On the SpoIIAA-like protein from Ekhidna, the surface covered by this nanobody takes in the end of a helix, the strand that follows it and the neighboring loops. It offers a small hydrophobic patch, bordered by charged side chains and exposed backbone.

The target sequence is: MPIDQTTYKGKKIITVSYEDFQSKELMIESAKRLADYILSQPEDHIRVFMDLNEALGSREFMAASKAARLRVYAEKTTTSAAIGVTGMKKVLLKGYNAISKSKGVVPFDTKEQALEYLISDGEE

The starting nanobody is: QVQLVESGGGLVQPGGSLRLSCVASGFIFDVQASNWFRQAPGKEREFVAGVLYEVGATYYADSVKGRFTVSRDDAKNTVYLQMNSLKPEDTGVYYCKRLVRGSREALWGQGTQVTVSS

Folding the sequences together gives this model.
Amino acid sequence: MPIDQTTYKGKKIITVSYEDFQSKELMIESAKRLADYILSQPEDHIRVFMDLNEALGSREFMAASKAARLRVYAEKTTTSAAIGVTGMKKVLLKGYNAISKSKGVVPFDTKEQALEYLISDGEE
Amino acid sequence: QVQLVESGGGLVQPGGSLRLSCVASGFIFDVQASNWFRQAPGKEREFVAGVLYEVGATYYADSVKGRFTVSRDDAKNTVYLQMNSLKPEDTGVYYCKRLVRGSREALWGQGTQVTVSS
Repeated sequence: MPIDQTTYKGKKIITVSYEDFQSKELMIESAKRLADYILSQPEDHIRVFMDLNEALGSREFMAASKAARLRVYAEKTTTSAAIGVTGMKKVLLKGYNAISKSKGVVPFDTKEQALEYLISDGEE
Repeated sequence: QVQLVESGGGLVQPGGSLRLSCVASGFIFDVQASNWFRQAPGKEREFVAGVLYEVGATYYADSVKGRFTVSRDDAKNTVYLQMNSLKPEDTGVYYCKRLVRGSREALWGQGTQVTVSS
């Protein structure tokens, strides 16, 4: 699970992809790893880009992701965007996003669209 | 701009108790979470306790579990930290932090000193 940092138009963005995470067990662990990484950052607001093309969706991964989200929301605000949300992943993401008043993870067709969303002004 | 003001700090002997308050100076719509952090001299600021409003869950650092309790009074825009069984290692400046849903910046208070002298 590569978790990296990049800068897009002067804003720090945490990037996540799921190459080599081709099992249910690895995907469940990835939710914990991402939350730990986000919580280790010094900023109060974290921007996250997710490439879900290689991600393996499951009910267990969604449960782990929901729990990890609560851990993060106790300490950080986030803006999250994803690509590679097709088929069953759309259904899983819709369920994930419905558990909170926060926007959750917003899907986009392209990485550029996702990055533009992540750096947009006007969130209060 | 809403400001957060901590109070209730002071000098206390080991084993003693203090109650900290964090009052917001105005209405904060759509609060996500309230937190207490502390910073000892020469150390980085560390998480102590918090509450996530949407689900009502409370969270504590391992070093304070069973001794500290976070609570809130929404009518007064106030969050409390009850600190019992205080130890010298609890000494530091205690800050409250408030997260507003959708905001890109947290609100921070100025801090209140807690000193536990052995």

All structures and outcomes here are computed rather than measured, so read every effect on binding as a prediction. Numbering runs sequentially along each chain, not by an antibody scheme.

At the start, the binder's CDR1 and CDR2 loops lie against target Leu70, Tyr73 and Ala74, while CDR3 reaches from target Asp44 across Thr77 to Ser102. Each step makes substitutions in the running best, initially this starting nanobody.

The first step changes glutamate 54 to histidine in CDR2 and arginine 104 to tyrosine in CDR3. The glutamate hydrogen-bonds to target Ser100 and the Lys101 backbone; the arginine rests on target His45, near Arg47, and bonds to the backbone of Leu118 and Ser120. The variant is far inferior by the score, with no reliable placement on the target. Lost hydrogen bonds at either site could be responsible.

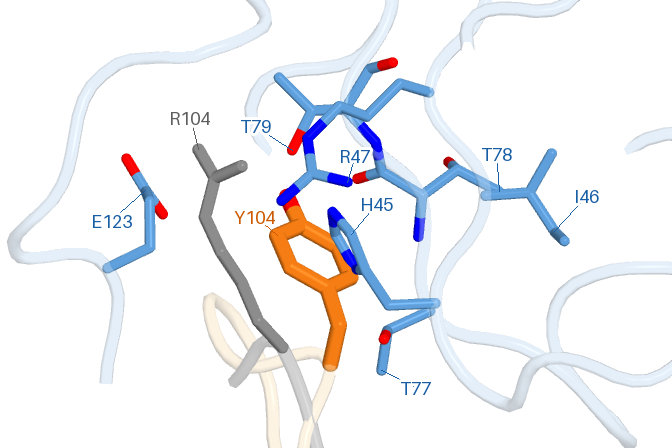
Arginine 104 to tyrosine is overlaid on the earlier pose, with the old side chain gray, the new one orange and target residues, including His45 and Arg47, blue. Each close-up shows one of several predicted models, with close polar atoms joined by dashes; the description keeps to bonds found in a majority of the models.

Step two changes valine 55 to threonine in CDR2 and serine 103 to valine in CDR3. Binder Val55 grazes target Leu70, and the serine bonds through its backbone to target Thr77. By the model, this design is much less likely to bind. Its position is uncertain, and those modest contacts do not explain so large a drop.

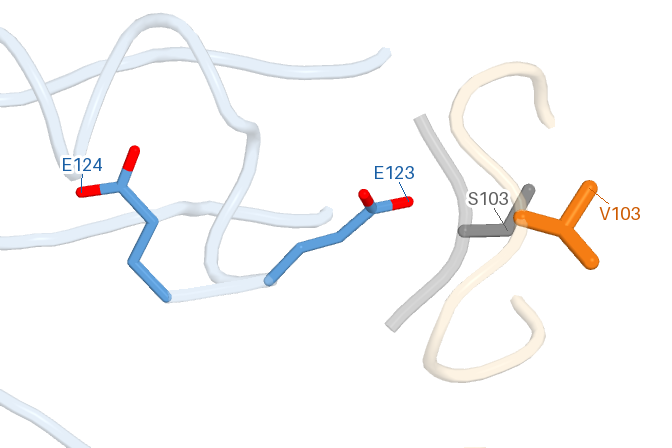
Serine 103 to valine is shown with target Glu123 and Glu124.

Next comes alanine 106 to asparagine, at a CDR3 position that sits against target Asp44. The modelled interaction gets much weaker, and no dependable binding arrangement emerges. The alanine's contact alone does not reveal why.

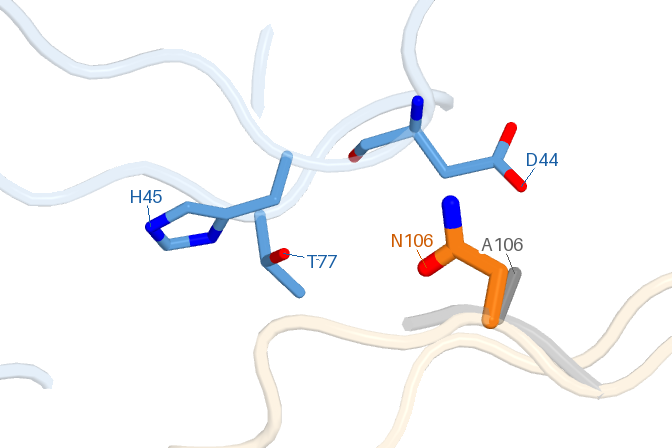
Alanine 106 to asparagine is laid onto the earlier pose beside target Asp44, His45 and Thr77.

Step four changes arginine 101 to lysine and arginine 104 to histidine, both in CDR3. The former lies along target Lys101 and hydrogen-bonds to Ser102; the latter covers target His45. The result is inferior by the score and cannot be placed with confidence. Arginine's reach and multiple hydrogen-bond donors may matter at either position.

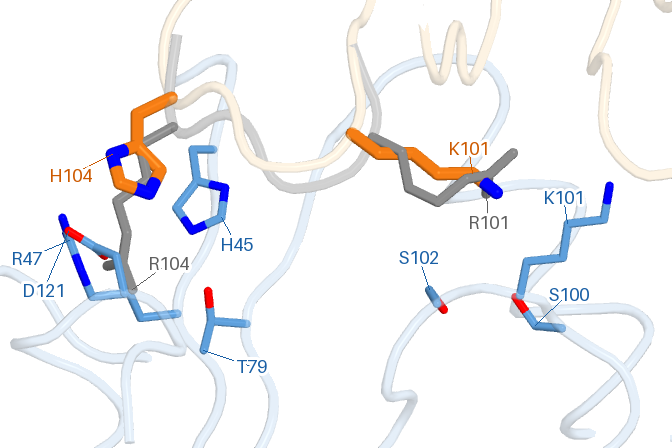
Arginine 101 to lysine and arginine 104 to histidine appear with target residues including His45, Lys101 and Ser102.

Step five pairs serine 103 to arginine with glutamate 105 to valine. The serine has its backbone bond to target Thr77, while the glutamate, also in CDR3, has no lasting contact. The modelled interaction stays about the same, and the starting design remains the running best. Binder Arg103 keeps the bond, probably because a main-chain contact need not depend on serine's hydroxyl.

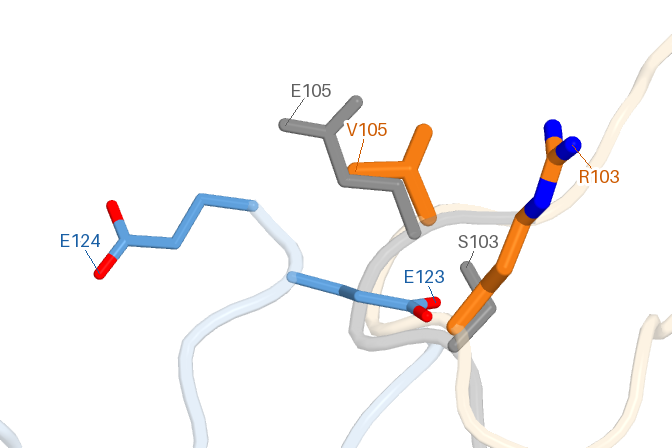
Serine 103 to arginine and glutamate 105 to valine are drawn with target Glu123 and Glu124.

In step six, glycine 102 to glutamate accompanies alanine 106 to asparagine. The CDR3 glycine has no consistent partner, and the alanine touches target Asp44. Binding becomes far less likely, by the model, with no convincing placement. Since the asparagine alone does similar harm in this background, we learn little about the glutamate.

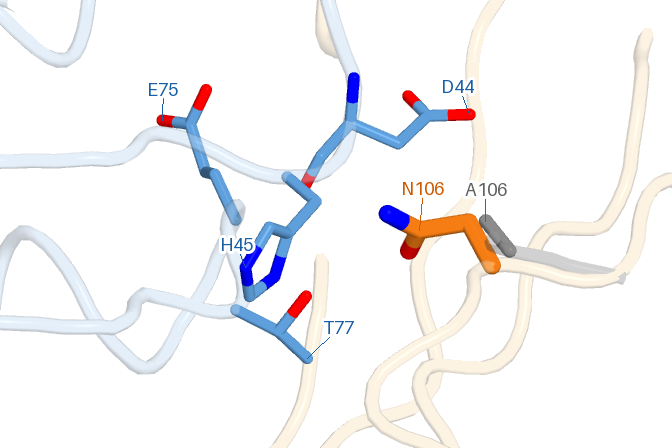
Alanine 106 to asparagine is superimposed on the earlier pose near target Asp44, His45, Glu75 and Thr77.

Step seven changes valine 100 to isoleucine and glycine 102 to asparagine in CDR3. The valine only brushes target Thr77, and the glycine holds nothing steadily. This design is superior by the score, and both substitutions are carried forward. Binder Ile100 remains a marginal contact, but Asn102 hydrogen-bonds to the backbone of target Lys103. An amide suits exposed backbone, so this bond plausibly helps, although neither substitution is tested alone.

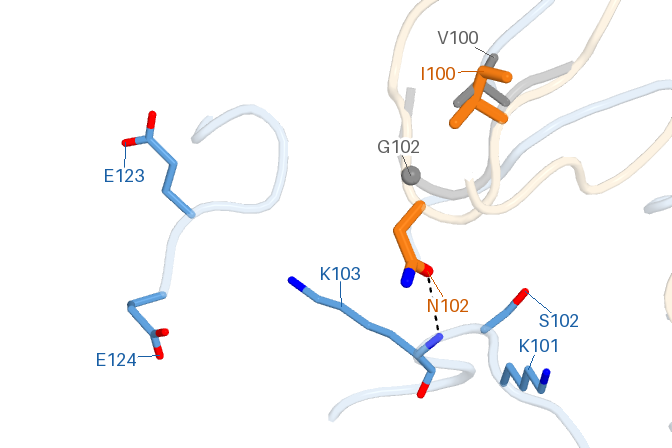
Valine 100 to isoleucine and glycine 102 to asparagine are shown with target residues including Lys101, Ser102 and Lys103.

Step eight makes arginine 101 to glutamate and arginine 104 to serine. Binder Arg101 lies against target Ser102 and the similarly charged Lys101. Binder Arg104 now touches target His45 and Asp121, and bonds to Thr79 and the Leu118 backbone. The modelled interaction gets weaker. The new glutamate still touches target Lys101, and the serine keeps target His45 and Asp121 but lacks arginine's hydrogen bonds. Target Lys101 gains a salt bridge with binder Asp30 and a backbone bond with binder Asn102, while binder Glu54 and Ser103 each lose a hydrogen bond. The losses apparently outweigh the better charge matching.

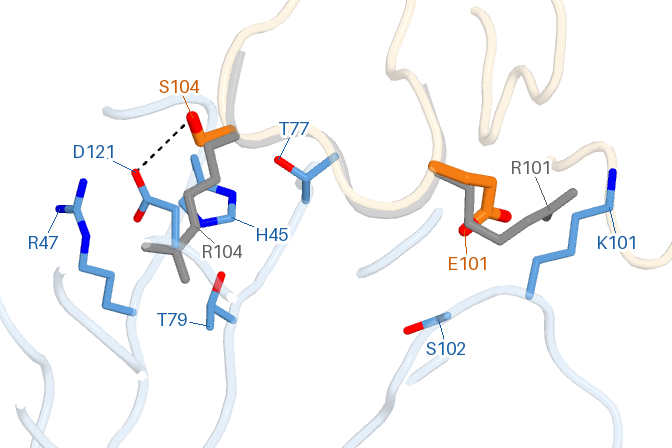
Arginine 101 to glutamate and arginine 104 to serine appear among target residues including His45, Thr79, Lys101 and Asp121.

Step nine combines valine 31 to threonine with alanine 106 to asparagine. The valine, in CDR1, makes no persistent contact, and the alanine still meets target Asp44. By the model, the variant is more likely to bind, and it becomes the running best. Binder Thr31 finds no steady partner, whereas Asn106 stays against target Asp44 and hydrogen-bonds to Thr77. Binder Asn102 settles against target Ser102, and binder Ser103 gives up its backbone bonds to target His45 and Thr77. The same asparagine was harmful in step three, so its effect seems to depend on context, perhaps a CDR3 reshaped in step seven. A contribution from the threonine cannot be excluded.

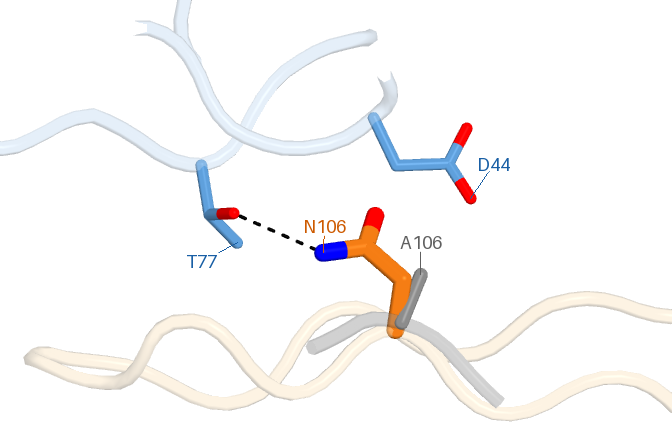
Alanine 106 to asparagine is shown beside target Asp44 and Thr77.

Step ten changes glutamate 54 to alanine and asparagine 102 to glycine. The glutamate bonds to target Ser100 and the Lys101 backbone, the asparagine to the backbone of target Lys101 and Lys103. By the score, the design is far inferior, and its placement is unreliable. Both substitutions strip polar groups facing the same target loop, which probably loosens that edge of the interface.

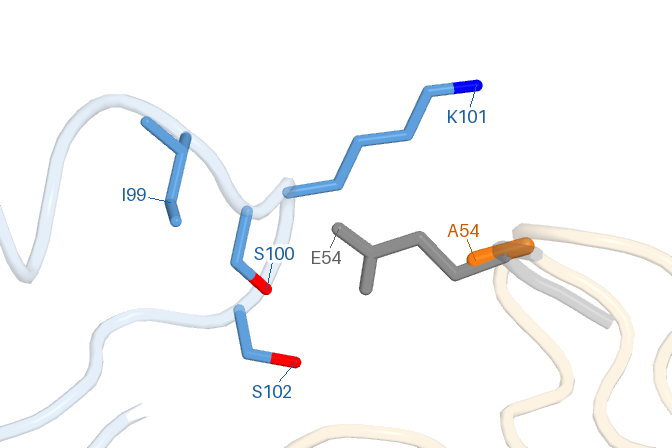
Glutamate 54 to alanine is overlaid on the earlier pose by target Ile99, Ser100, Lys101 and Ser102.

Step eleven is tyrosine 59 to histidine, where a CDR2 ring leans on target Ala74. The modelled interaction gets stronger, so the histidine joins the running best. Its smaller ring hardly reaches target Ala74, and binder Trp108 loses its hydrogen bond to target Asp44. These contacts do not explain the gain.

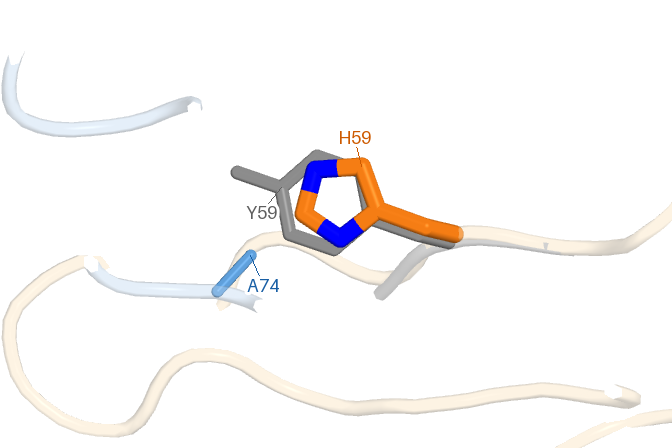
Tyrosine 59 to histidine is drawn with target Ala74.

Step twelve changes arginine 104 to asparagine. The arginine now lies on target His45 and forms a salt bridge with Asp121, though near the positive Lys11. The variant is much less likely to bind, by the model, and has no well-defined position. This isolates the residue, and suggests that a short neutral amide cannot replace arginine's reach and charge.

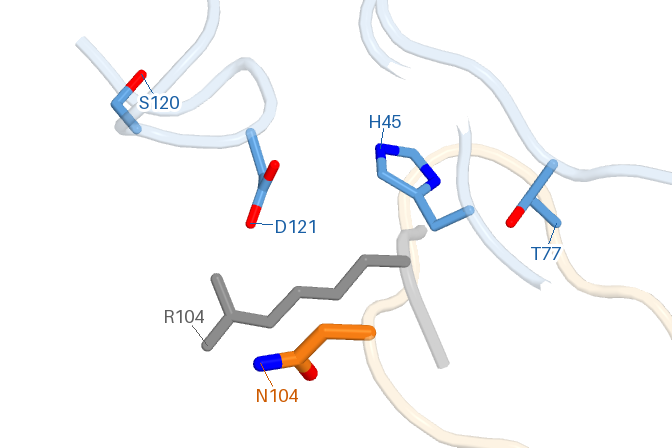
Arginine 104 to asparagine is laid onto the earlier pose near target His45, Thr77, Ser120 and Asp121.

Step thirteen joins leucine 99 to asparagine with serine 103 to alanine. The CDR3 leucine nestles against target Glu75, Lys76 and Thr77, while the serine now only skims target His45 and Thr77. The modelled interaction gets far weaker, leaving no trustworthy arrangement. Losing leucine's nonpolar bulk is the likelier cause, though the pair does not prove it.

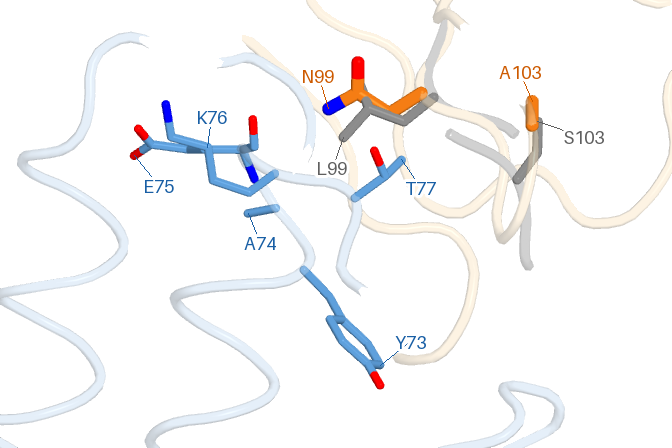
Leucine 99 to asparagine and serine 103 to alanine are superimposed on the earlier pose along target Tyr73 through Thr77.

Step fourteen is asparagine 106 to tyrosine. The asparagine touches target Asp44 and bonds to Thr77. The result is far inferior by the score, with its placement unresolved. A bulky ring may not fit a space that can hold alanine or asparagine.

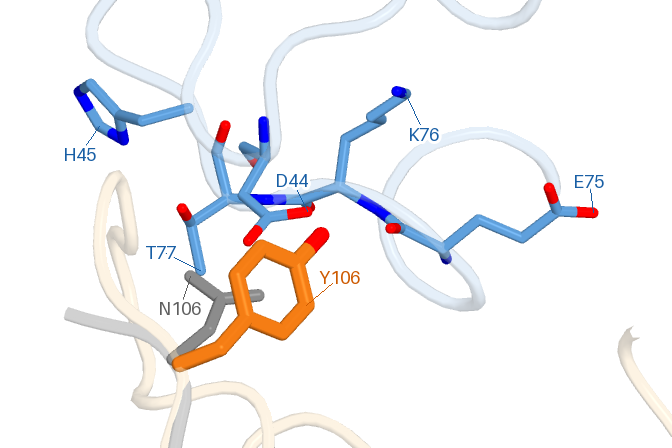
Asparagine 106 to tyrosine is overlaid on the earlier pose among target residues including Asp44, His45 and Thr77.

Step fifteen changes lysine 97 to arginine and asparagine 102 to valine. The lysine, at the base of CDR3, forms a salt bridge with target Asp44; the asparagine touches target Ser102 and bonds to the Lys103 backbone. By the model, binding is much less likely, and no settled complex appears. Arginine keeps the charge but may fit poorly, while valine has no side-chain hydrogen bonds to offer. Either could account for the loss.

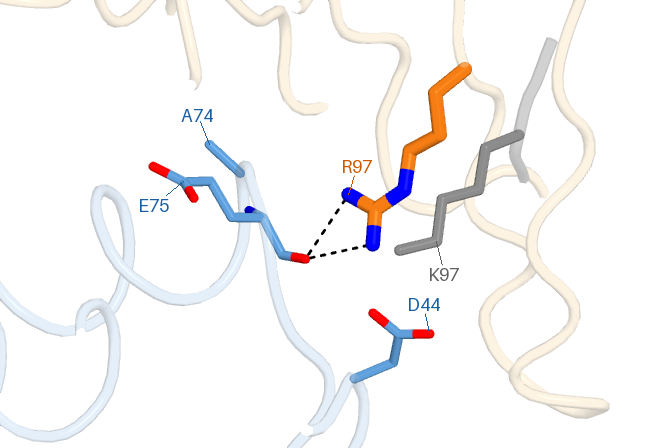
Lysine 97 to arginine is shown with target Asp44, Ala74 and Glu75.

The overall best is the design from step eleven: QVQLVESGGGLVQPGGSLRLSCVASGFIFDTQASNWFRQAPGKEREFVAGVLYEVGATHYADSVKGRFTVSRDDAKNTVYLQMNSLKPEDTGVYYCKRLIRNSRENLWGQGTQVTVSS

It carries valine 31 to threonine, tyrosine 59 to histidine, valine 100 to isoleucine, glycine 102 to asparagine and alanine 106 to asparagine. It is far superior to the start by the score, and its interface is predicted with moderate confidence.

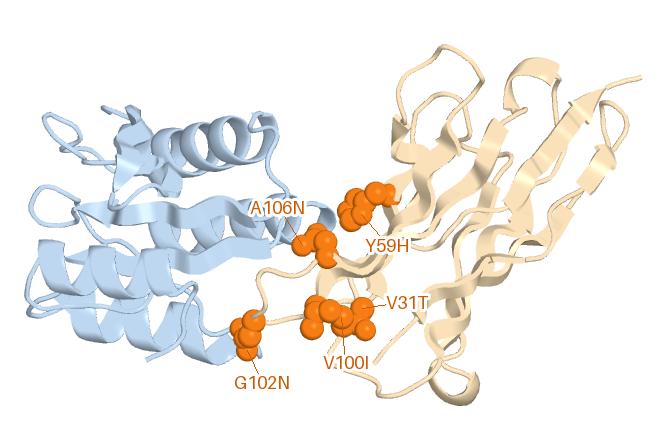
The final complex shows the target in pale blue and the binder in pale orange, with side chains that differ from the start as orange spheres.

Against this target, the predictions favor nonpolar contact around the helix end, with binder Leu52, Val55 and Leu99 along the stretch from target Leu70 to Thr77. Binder Gln32 and Asn35 add hydrogen bonds to the backbone there, though they, like Leu52, are never varied. Around that patch, the favored residues are polar: binder Lys97 and Arg104 supply positive charge for target Asp44 and Asp121, and binder Glu54 and Asn102 bond to the target loop from Ser100 to Lys103. Binder Asn106 adds a bond to target Thr77, but is favored only alongside other substitutions.

The predictions argue against shortening binder Arg104 or placing a large ring at binder position 106. Less certainly, because the evidence comes from paired substitutions, they also disfavor making binder Leu99 polar, replacing Lys97 or Arg101, and removing the hydrogen-bonding side chains of Glu54 and Asn102.